# Side-chain swaps in an antibody Fv against a DUF1476 protein

The target was a DUF1476 domain-containing protein from Palleronia.

Target sequence: MHIFDDRERAFEHKWARDAEHRLRIRARRNRLLADWAVAEGDLTGNAAADRARALMKKDYEPGGEHAFFSAIAEETGRDTAEIRGKAEEFATQADSEVIV

Starting Fv (VH and VL, each numbered sequentially): VH: QVQLVQSGAEVKKPGSSVKVSCKASGGTLSDGGISWVRQAPGQGLEWMGGIIPFLEMINYAQKFQGRVTITADESTSTAYMELSSLRSEDTAVYYCARWFGADTGFAFWGQGTLVTVSS VL: DIQMTQSPSSLSASVGDRVTITCRASQSIDSFLNWYQQKPGKAPKLLIYAASNLESGVPSRFSGSGSGTDFTLTISSLQPEDFATYYCQQMYSLPWTFGQGTKVEIK

Folding the sequences together gives this model.
Amino acid sequence: MHIFDDRERAFEHKWARDAEHRLRIRARRNRLLADWAVAEGDLTGNAAADRARALMKKDYEPGGEHAFFSAIAEETGRDTAEIRGKAEEFATQADSEVIV
Amino acid sequence: QVQLVQSGAEVKKPGSSVKVSCKASGGTLSDGGISWVRQAPGQGLEWMGGIIPFLEMINYAQKFQGRVTITADESTSTAYMELSSLRSEDTAVYYCARWFGADTGFAFWGQGTLVTVSS
Amino acid sequence: DIQMTQSPSSLSASVGDRVTITCRASQSIDSFLNWYQQKPGKAPKLLIYAASNLESGVPSRFSGSGSGTDFTLTISSLQPEDFATYYCQQMYSLPWTFGQGTKVEIK
Repeated sequence: MHIFDDRERAFEHKWARDAEHRLRIRARRNRLLADWAVAEGDLTGNAAADRARALMKKDYEPGGEHAFFSAIAEETGRDTAEIRGKAEEFATQADSEVIV
Repeated sequence: QVQLVQSGAEVKKPGSSVKVSCKASGGTLSDGGISWVRQAPGQGLEWMGGIIPFLEMINYAQKFQGRVTITADESTSTAYMELSSLRSEDTAVYYCARWFGADTGFAFWGQGTLVTVSS
Repeated sequence: DIQMTQSPSSLSASVGDRVTITCRASQSIDSFLNWYQQKPGKAPKLLIYAASNLESGVPSRFSGSGSGTDFTLTISSLQPEDFATYYCQQMYSLPWTFGQGTKVEIK
């Protein structure tokens, strides 16, 4: 259960100056994470874009963020701890890119 | 800040259609989804359907299948909900709400659009 | 469809009271339960998402707890601006369904 651990609460305060900013960071983070996961494979062009969208859809299905991170872990063959670490890295990148 | 601004109130005859707009002022639809929720006078909240344009996803509640069409125009950051074959029981305030994933809730809501269907 | 049942349907309370509202799902929804506040003539406002997370800008007197089928919204010390109707909502399975609402009135 990702969104309730102490580390994530601390980082959410860092990134989320208001609800809008926090949620836009999440959206961009998820795009970066999905693109990264697909790039580790052989797909290119439209097939890669379609695969990334399929992964991102998991965040909008039962399980939410947990289901999304699990799908990324499966796609890359990495464990969920590695995926959460990568997600934090991309959230930091997304914070620098998101215009509020 | 992001605001969801909806089109104005409408009065309709039974059997007609209504199309309500929802513009994400100061933001974009490329970051999340829009859902439509209605509330009949004195009643609770009822989810009708939603769209996540950048994921090419549209879902409708079965109760409204065949009568509701939800679309979005990403270039104008506007979502639309059209309800056809209106009946008196469709009289309600129609809200759009923005969400960003299954565990985020409906974080932002439009001001609501009253649609009155009178015979 | 997952049915959401709130208790009580209404309650009367005084400023300063501790208020507890419950929400029961007809099947497990894990922690995918949201709470909203709605005042007359206004859109709902998200208070709590994913059972226990306080939305930005919401006062800390609001808290949520529960998982599975039984959930609670607590207002630790009721304030004048808290007299409103409260709704729970599940986002575990489509269609997203709401409870029938709990009206909190001035005693």

Nothing was measured experimentally; all structures and binding effects are computational predictions.

Round 1. In a word, the prediction for VH A102L was worse. This CDR-H3 alanine had packed against target Y60 and formed a backbone-to-backbone hydrogen bond with target D59. The leucine variant could not be placed reliably, so contacts offered no explanation. The starting Fv remained the working design.

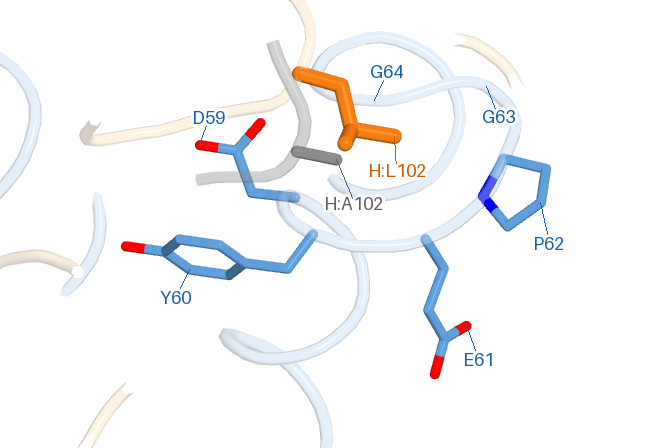
VH A102L beside target D59 through G64, with the old side chain gray, the new one orange and target residues blue. Dashes in these pictures mark polar contacts in a single prediction; the text goes by what most predictions agree on, which may be fewer bonds.

Round 2. With VH G33A+F100Y, predicted association was favored over the working design. In CDR-H1, alanine's methyl group pressed against target Y60, which glycine had only grazed. In CDR-H3, tyrosine kept phenylalanine's packing on target L23 and backbone hydrogen bond to Y60. VH F54 and F108 also reached target M56 and L23, respectively. Fuller packing may have helped, though neither swap was tested alone. Both were kept.

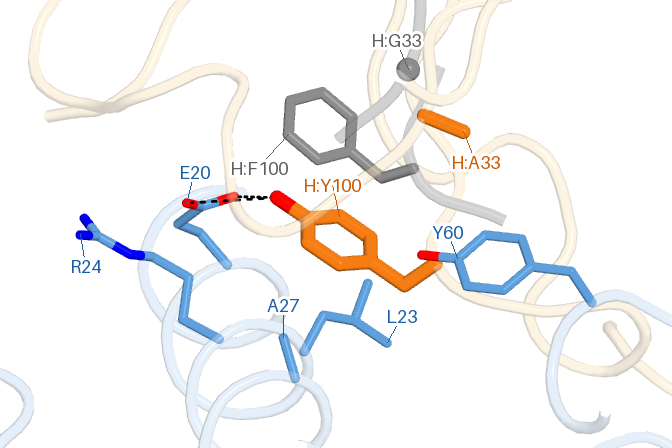
VH G33A+F100Y with target L23, A27 and Y60.

Round 3. Where VH D31L+M57W+Y100M was introduced, predicted affinity fell sharply. Leucine could not replace the CDR-H1 aspartate's salt bridge to target R24. In CDR-H2, tryptophan traded packing on target K57 for a hydrogen bond to E61. VH M100 touched more target residues but lost the backbone bond to Y60. The broken charge pair was one plausible cost, and the set was dropped.

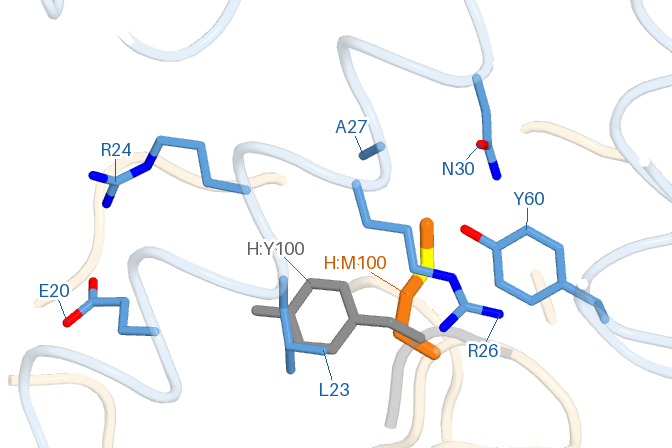
VH Y100M with target L23, R26, A27 and Y60.

Round 4. Once VH G27Y+G101Q and VL Y92R were made, the modelled interaction was severely undermined. The former glycines gained packing, VH Y27 on target E20 and VH Q101 on target R26 and D59, while VL R92 still lay against target P62. However, VL E55 lost its salt bridge to target R22. The added bulk may have shifted the fit. None was retained.

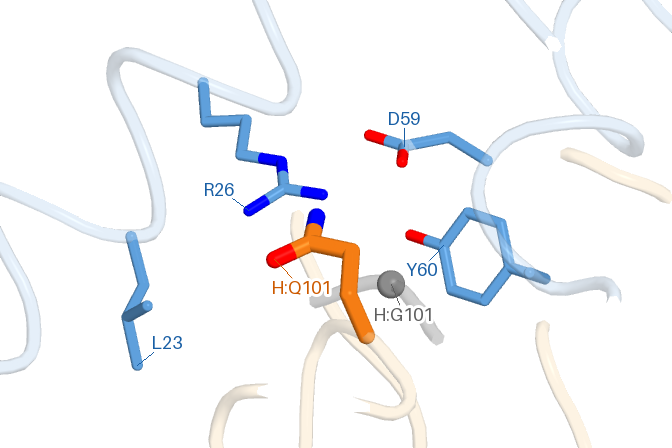
VH G101Q with target L23, R26, D59 and Y60.

Round 5. The computed verdict on VH I52V was better. Valine, one carbon shorter, preserved this CDR-H2 contact with target Y60. Nearby, VH L55 gained packing on target M56 and VH M57 on Y60, although VH F54 left M56. The smaller side chain perhaps let its neighbors settle closer. It joined the working design.

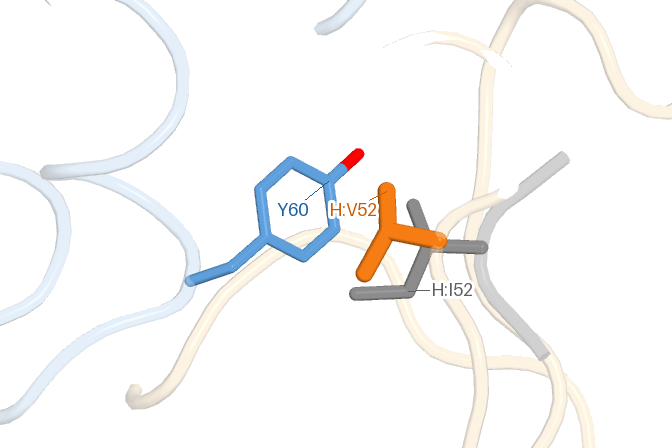
VH I52V beside target Y60.

Round 6. For the Fv carrying VH Y100W+G101E+A102D, predicted association was strongly disfavored. These CDR-H3 positions had supplied packing on target L23 and backbone bonds to target R26 and D59, but the variant had no dependable pose. Two new acids near D59 might have been repelled, though the contacts could not confirm it. All three were discarded.

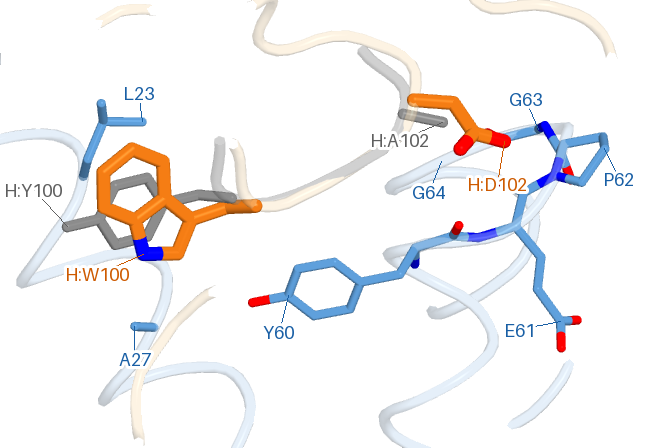
VH Y100W+A102D, laid onto the earlier design's pose, with target L23, A27 and Y60 through G64.

Round 7. Where VL Y92N was made, predicted affinity climbed. Both tyrosine and the smaller asparagine merely brushed target P62 from CDR-L3, so the contacts did not explain the gain. The swap was carried forward.

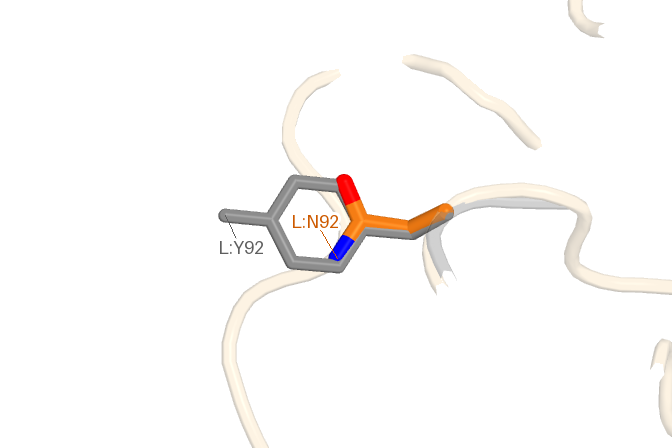
VL Y92N, with the old binder laid onto the new pose and no target residue close enough to draw.

Round 8. Once VH T104K was made, the modelled interaction weakened. Threonine in CDR-H3 had nestled against target L23 and R26. Lysine gave up that packing and brought a positive charge close to R26, suggesting repulsion. Threonine stayed.

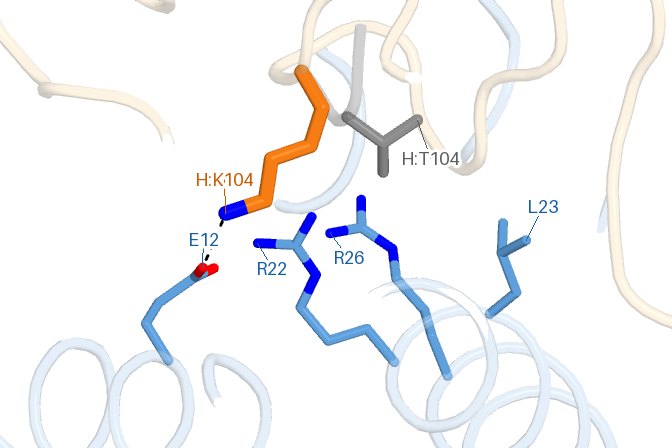
VH T104K with target R22, L23 and R26.

Round 9. The prediction for VH D103K plus VL Y49W came out far worse. The CDR-H3 aspartate had formed a salt bridge with target R26, whereas lysine found no stable partner. Framework VL W49 packed against target R22 as tyrosine had, making the charge reversal the likelier culprit. Neither swap was kept.

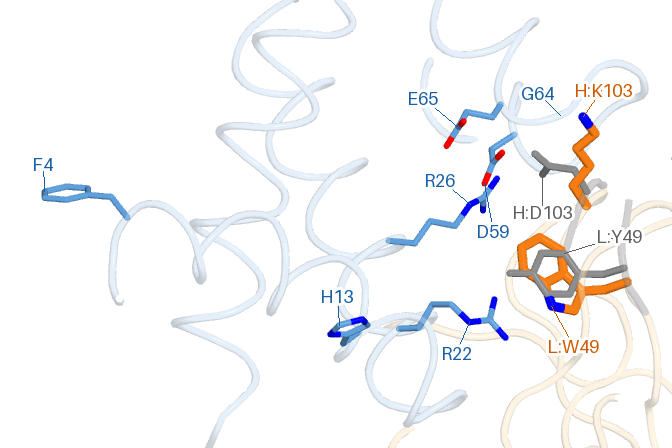
VH D103K and VL Y49W with target R22, R26, D59 and E65.

Round 10. With VH G32W+F54W and VL S93Y, predicted association was heavily disfavored. VH W32 lost glycine's backbone hydrogen bond to target Y60, and VH W54 shifted from Y60 to target R31 while keeping M56. VL Y93 lost serine's faint touch on target P62. The larger rings may have disturbed the fit around Y60, and the working design stood.

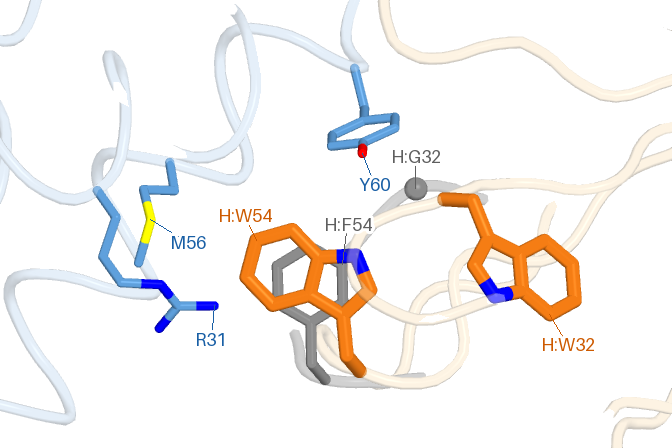
VH G32W+F54W with target R31, M56 and Y60.

Round 11. Where VL N53Q was made, predicted affinity stayed about level. The longer CDR-L2 amide reached target R9, whereas asparagine had no lasting contact. That extra touch apparently added little, and it was not adopted.

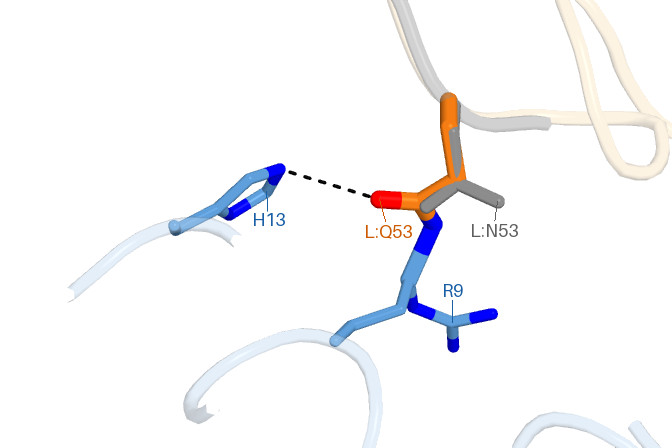
VL N53Q near target R9 and H13.

Round 12. Once VH D103F was made, the modelled interaction was badly undermined. Phenylalanine packed against target E65 but forfeited the salt bridge to R26. Together with round 9, this suggested that the bridge outweighed any repulsion from the nearby target acids D59 and E65. Aspartate remained.

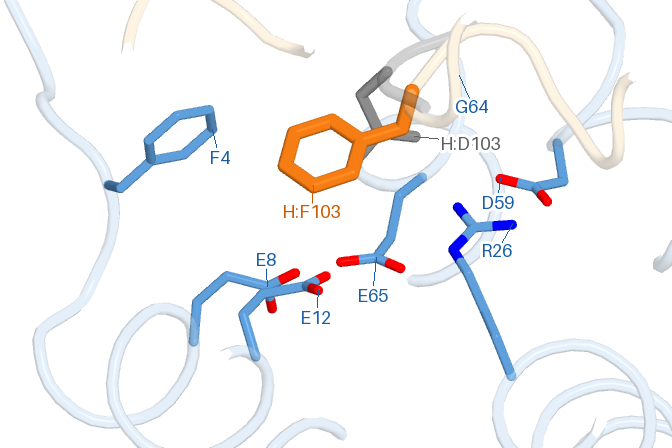
VH D103F with target R26, D59 and E65.

Round 13. In a word, the prediction for VL F32H was neutral. Histidine lay against target G63 just as the CDR-L1 phenylalanine had, suggesting that either flat ring served. New hydrogen bonds from VH D103 and T104 to target E65 and R22, respectively, brought no clear benefit. Phenylalanine stayed.

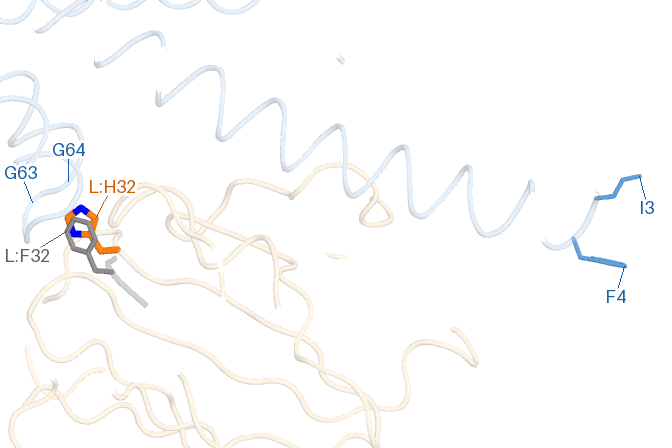
VL F32H with target F4, G63 and G64.

Round 14. For VH A102L plus VL S56D+W96Y, predicted association was favored over the working design. Leucine kept the backbone bond to target D59 and added packing on the target loop at P62 and G64. In CDR-L2, aspartate traded serine's contact with target D18 for packing on A19 and a salt bridge to R22. In CDR-L3, tyrosine gave up tryptophan's contact with P62, perhaps making room for leucine. Since VH A102L alone had fared worse in round 1, context evidently mattered, though no swap could take sole credit. All three were kept.

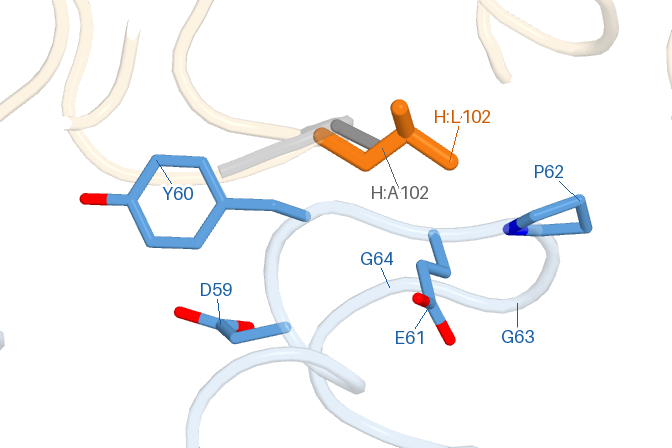
VH A102L with target D59, P62 and G64.

Round 15. Where VH L102W was made, predicted affinity plunged. Tryptophan retained leucine's contacts and added target Y60 and E61, so the contacts alone did not account for the drop. The large ring may have crowded the target loop. Leucine was retained.

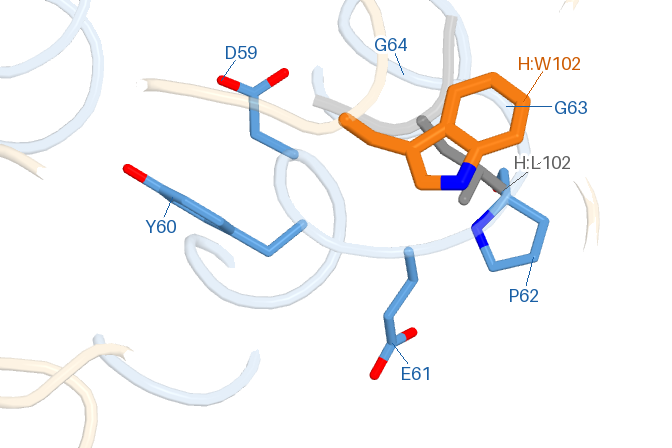
VH L102W against target D59 through G64.

Round 16. Once VH L55N and VL D56R were made, the modelled interaction was greatly weakened. Polar asparagine hydrogen-bonded to the backbone of target R53 but lost the CDR-H2 leucine's packing on R53, M56 and Y60. Arginine touched target D18 but surrendered the salt bridge to R22, and VH D31 lost its bridge to target R24. Either swap could have been responsible, and both were dropped.

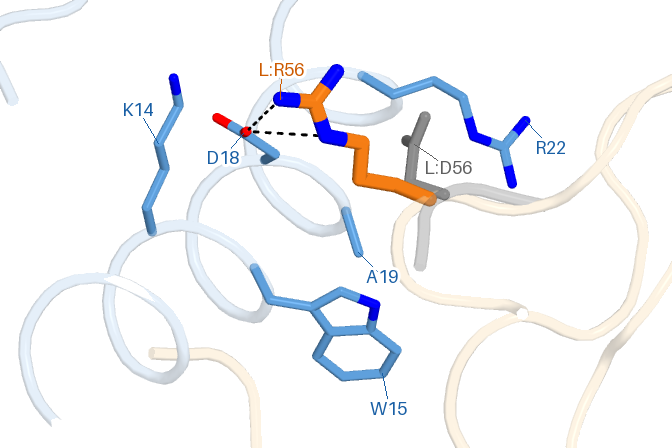
VL D56R with target D18, A19 and R22.

Round 17. The computed verdict on VH A33M+L55I+F108Y was far worse. Methionine still met target Y60, but isoleucine lost target R53. In CDR-H3, tyrosine only skimmed the helix where phenylalanine had packed on target A19, E20 and L23. VH T104 also lost its packing. A new salt bridge from VH R98 to target E20 apparently could not offset the looser fit, and the set was rejected.

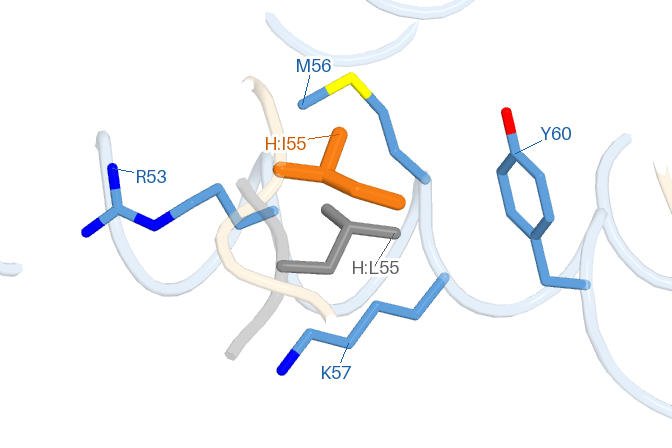
VH L55I with target R53, M56, K57 and Y60.

The best design was the one from round 14, carrying VH G33A+I52V+F100Y+A102L and VL S56D+Y92N+W96Y. It was predicted to bind far better than the starting Fv, with a confidently modelled interface.

Final Fv: VH: QVQLVQSGAEVKKPGSSVKVSCKASGGTLSDGAISWVRQAPGQGLEWMGGIVPFLEMINYAQKFQGRVTITADESTSTAYMELSSLRSEDTAVYYCARWYGLDTGFAFWGQGTLVTVSS VL: DIQMTQSPSSLSASVGDRVTITCRASQSIDSFLNWYQQKPGKAPKLLIYAASNLEDGVPSRFSGSGSGTDFTLTISSLQPEDFATYYCQQMNSLPYTFGQGTKVEIK

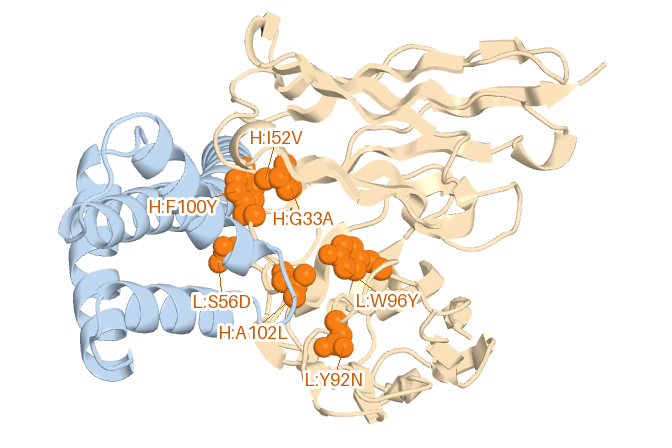
The whole final complex, with the target pale blue, the binder pale orange and side chains that differ from the start as orange spheres.

The predictions favored close hydrophobic packing around target Y60, supplied by small VH A33 and V52 alongside VH M57 and W99, with VH L55 covering the adjacent helix. On target L23, they favored aromatic VH Y100 and F108 with compact VH T104. VH L102 suited the target loop at P62 and G64, at least alongside VL D56 and Y96.

They also favored acids facing the target's arginines: VH D31 for R24, VH D103 for R26, and VL E55 and D56 for R22. The changes to avoid were removing those acids, placing lysine near target R26 and putting tryptophan at VH 102. Larger replacements for VH G27, G32 and G101 were also suspect, though they were tested only in combinations.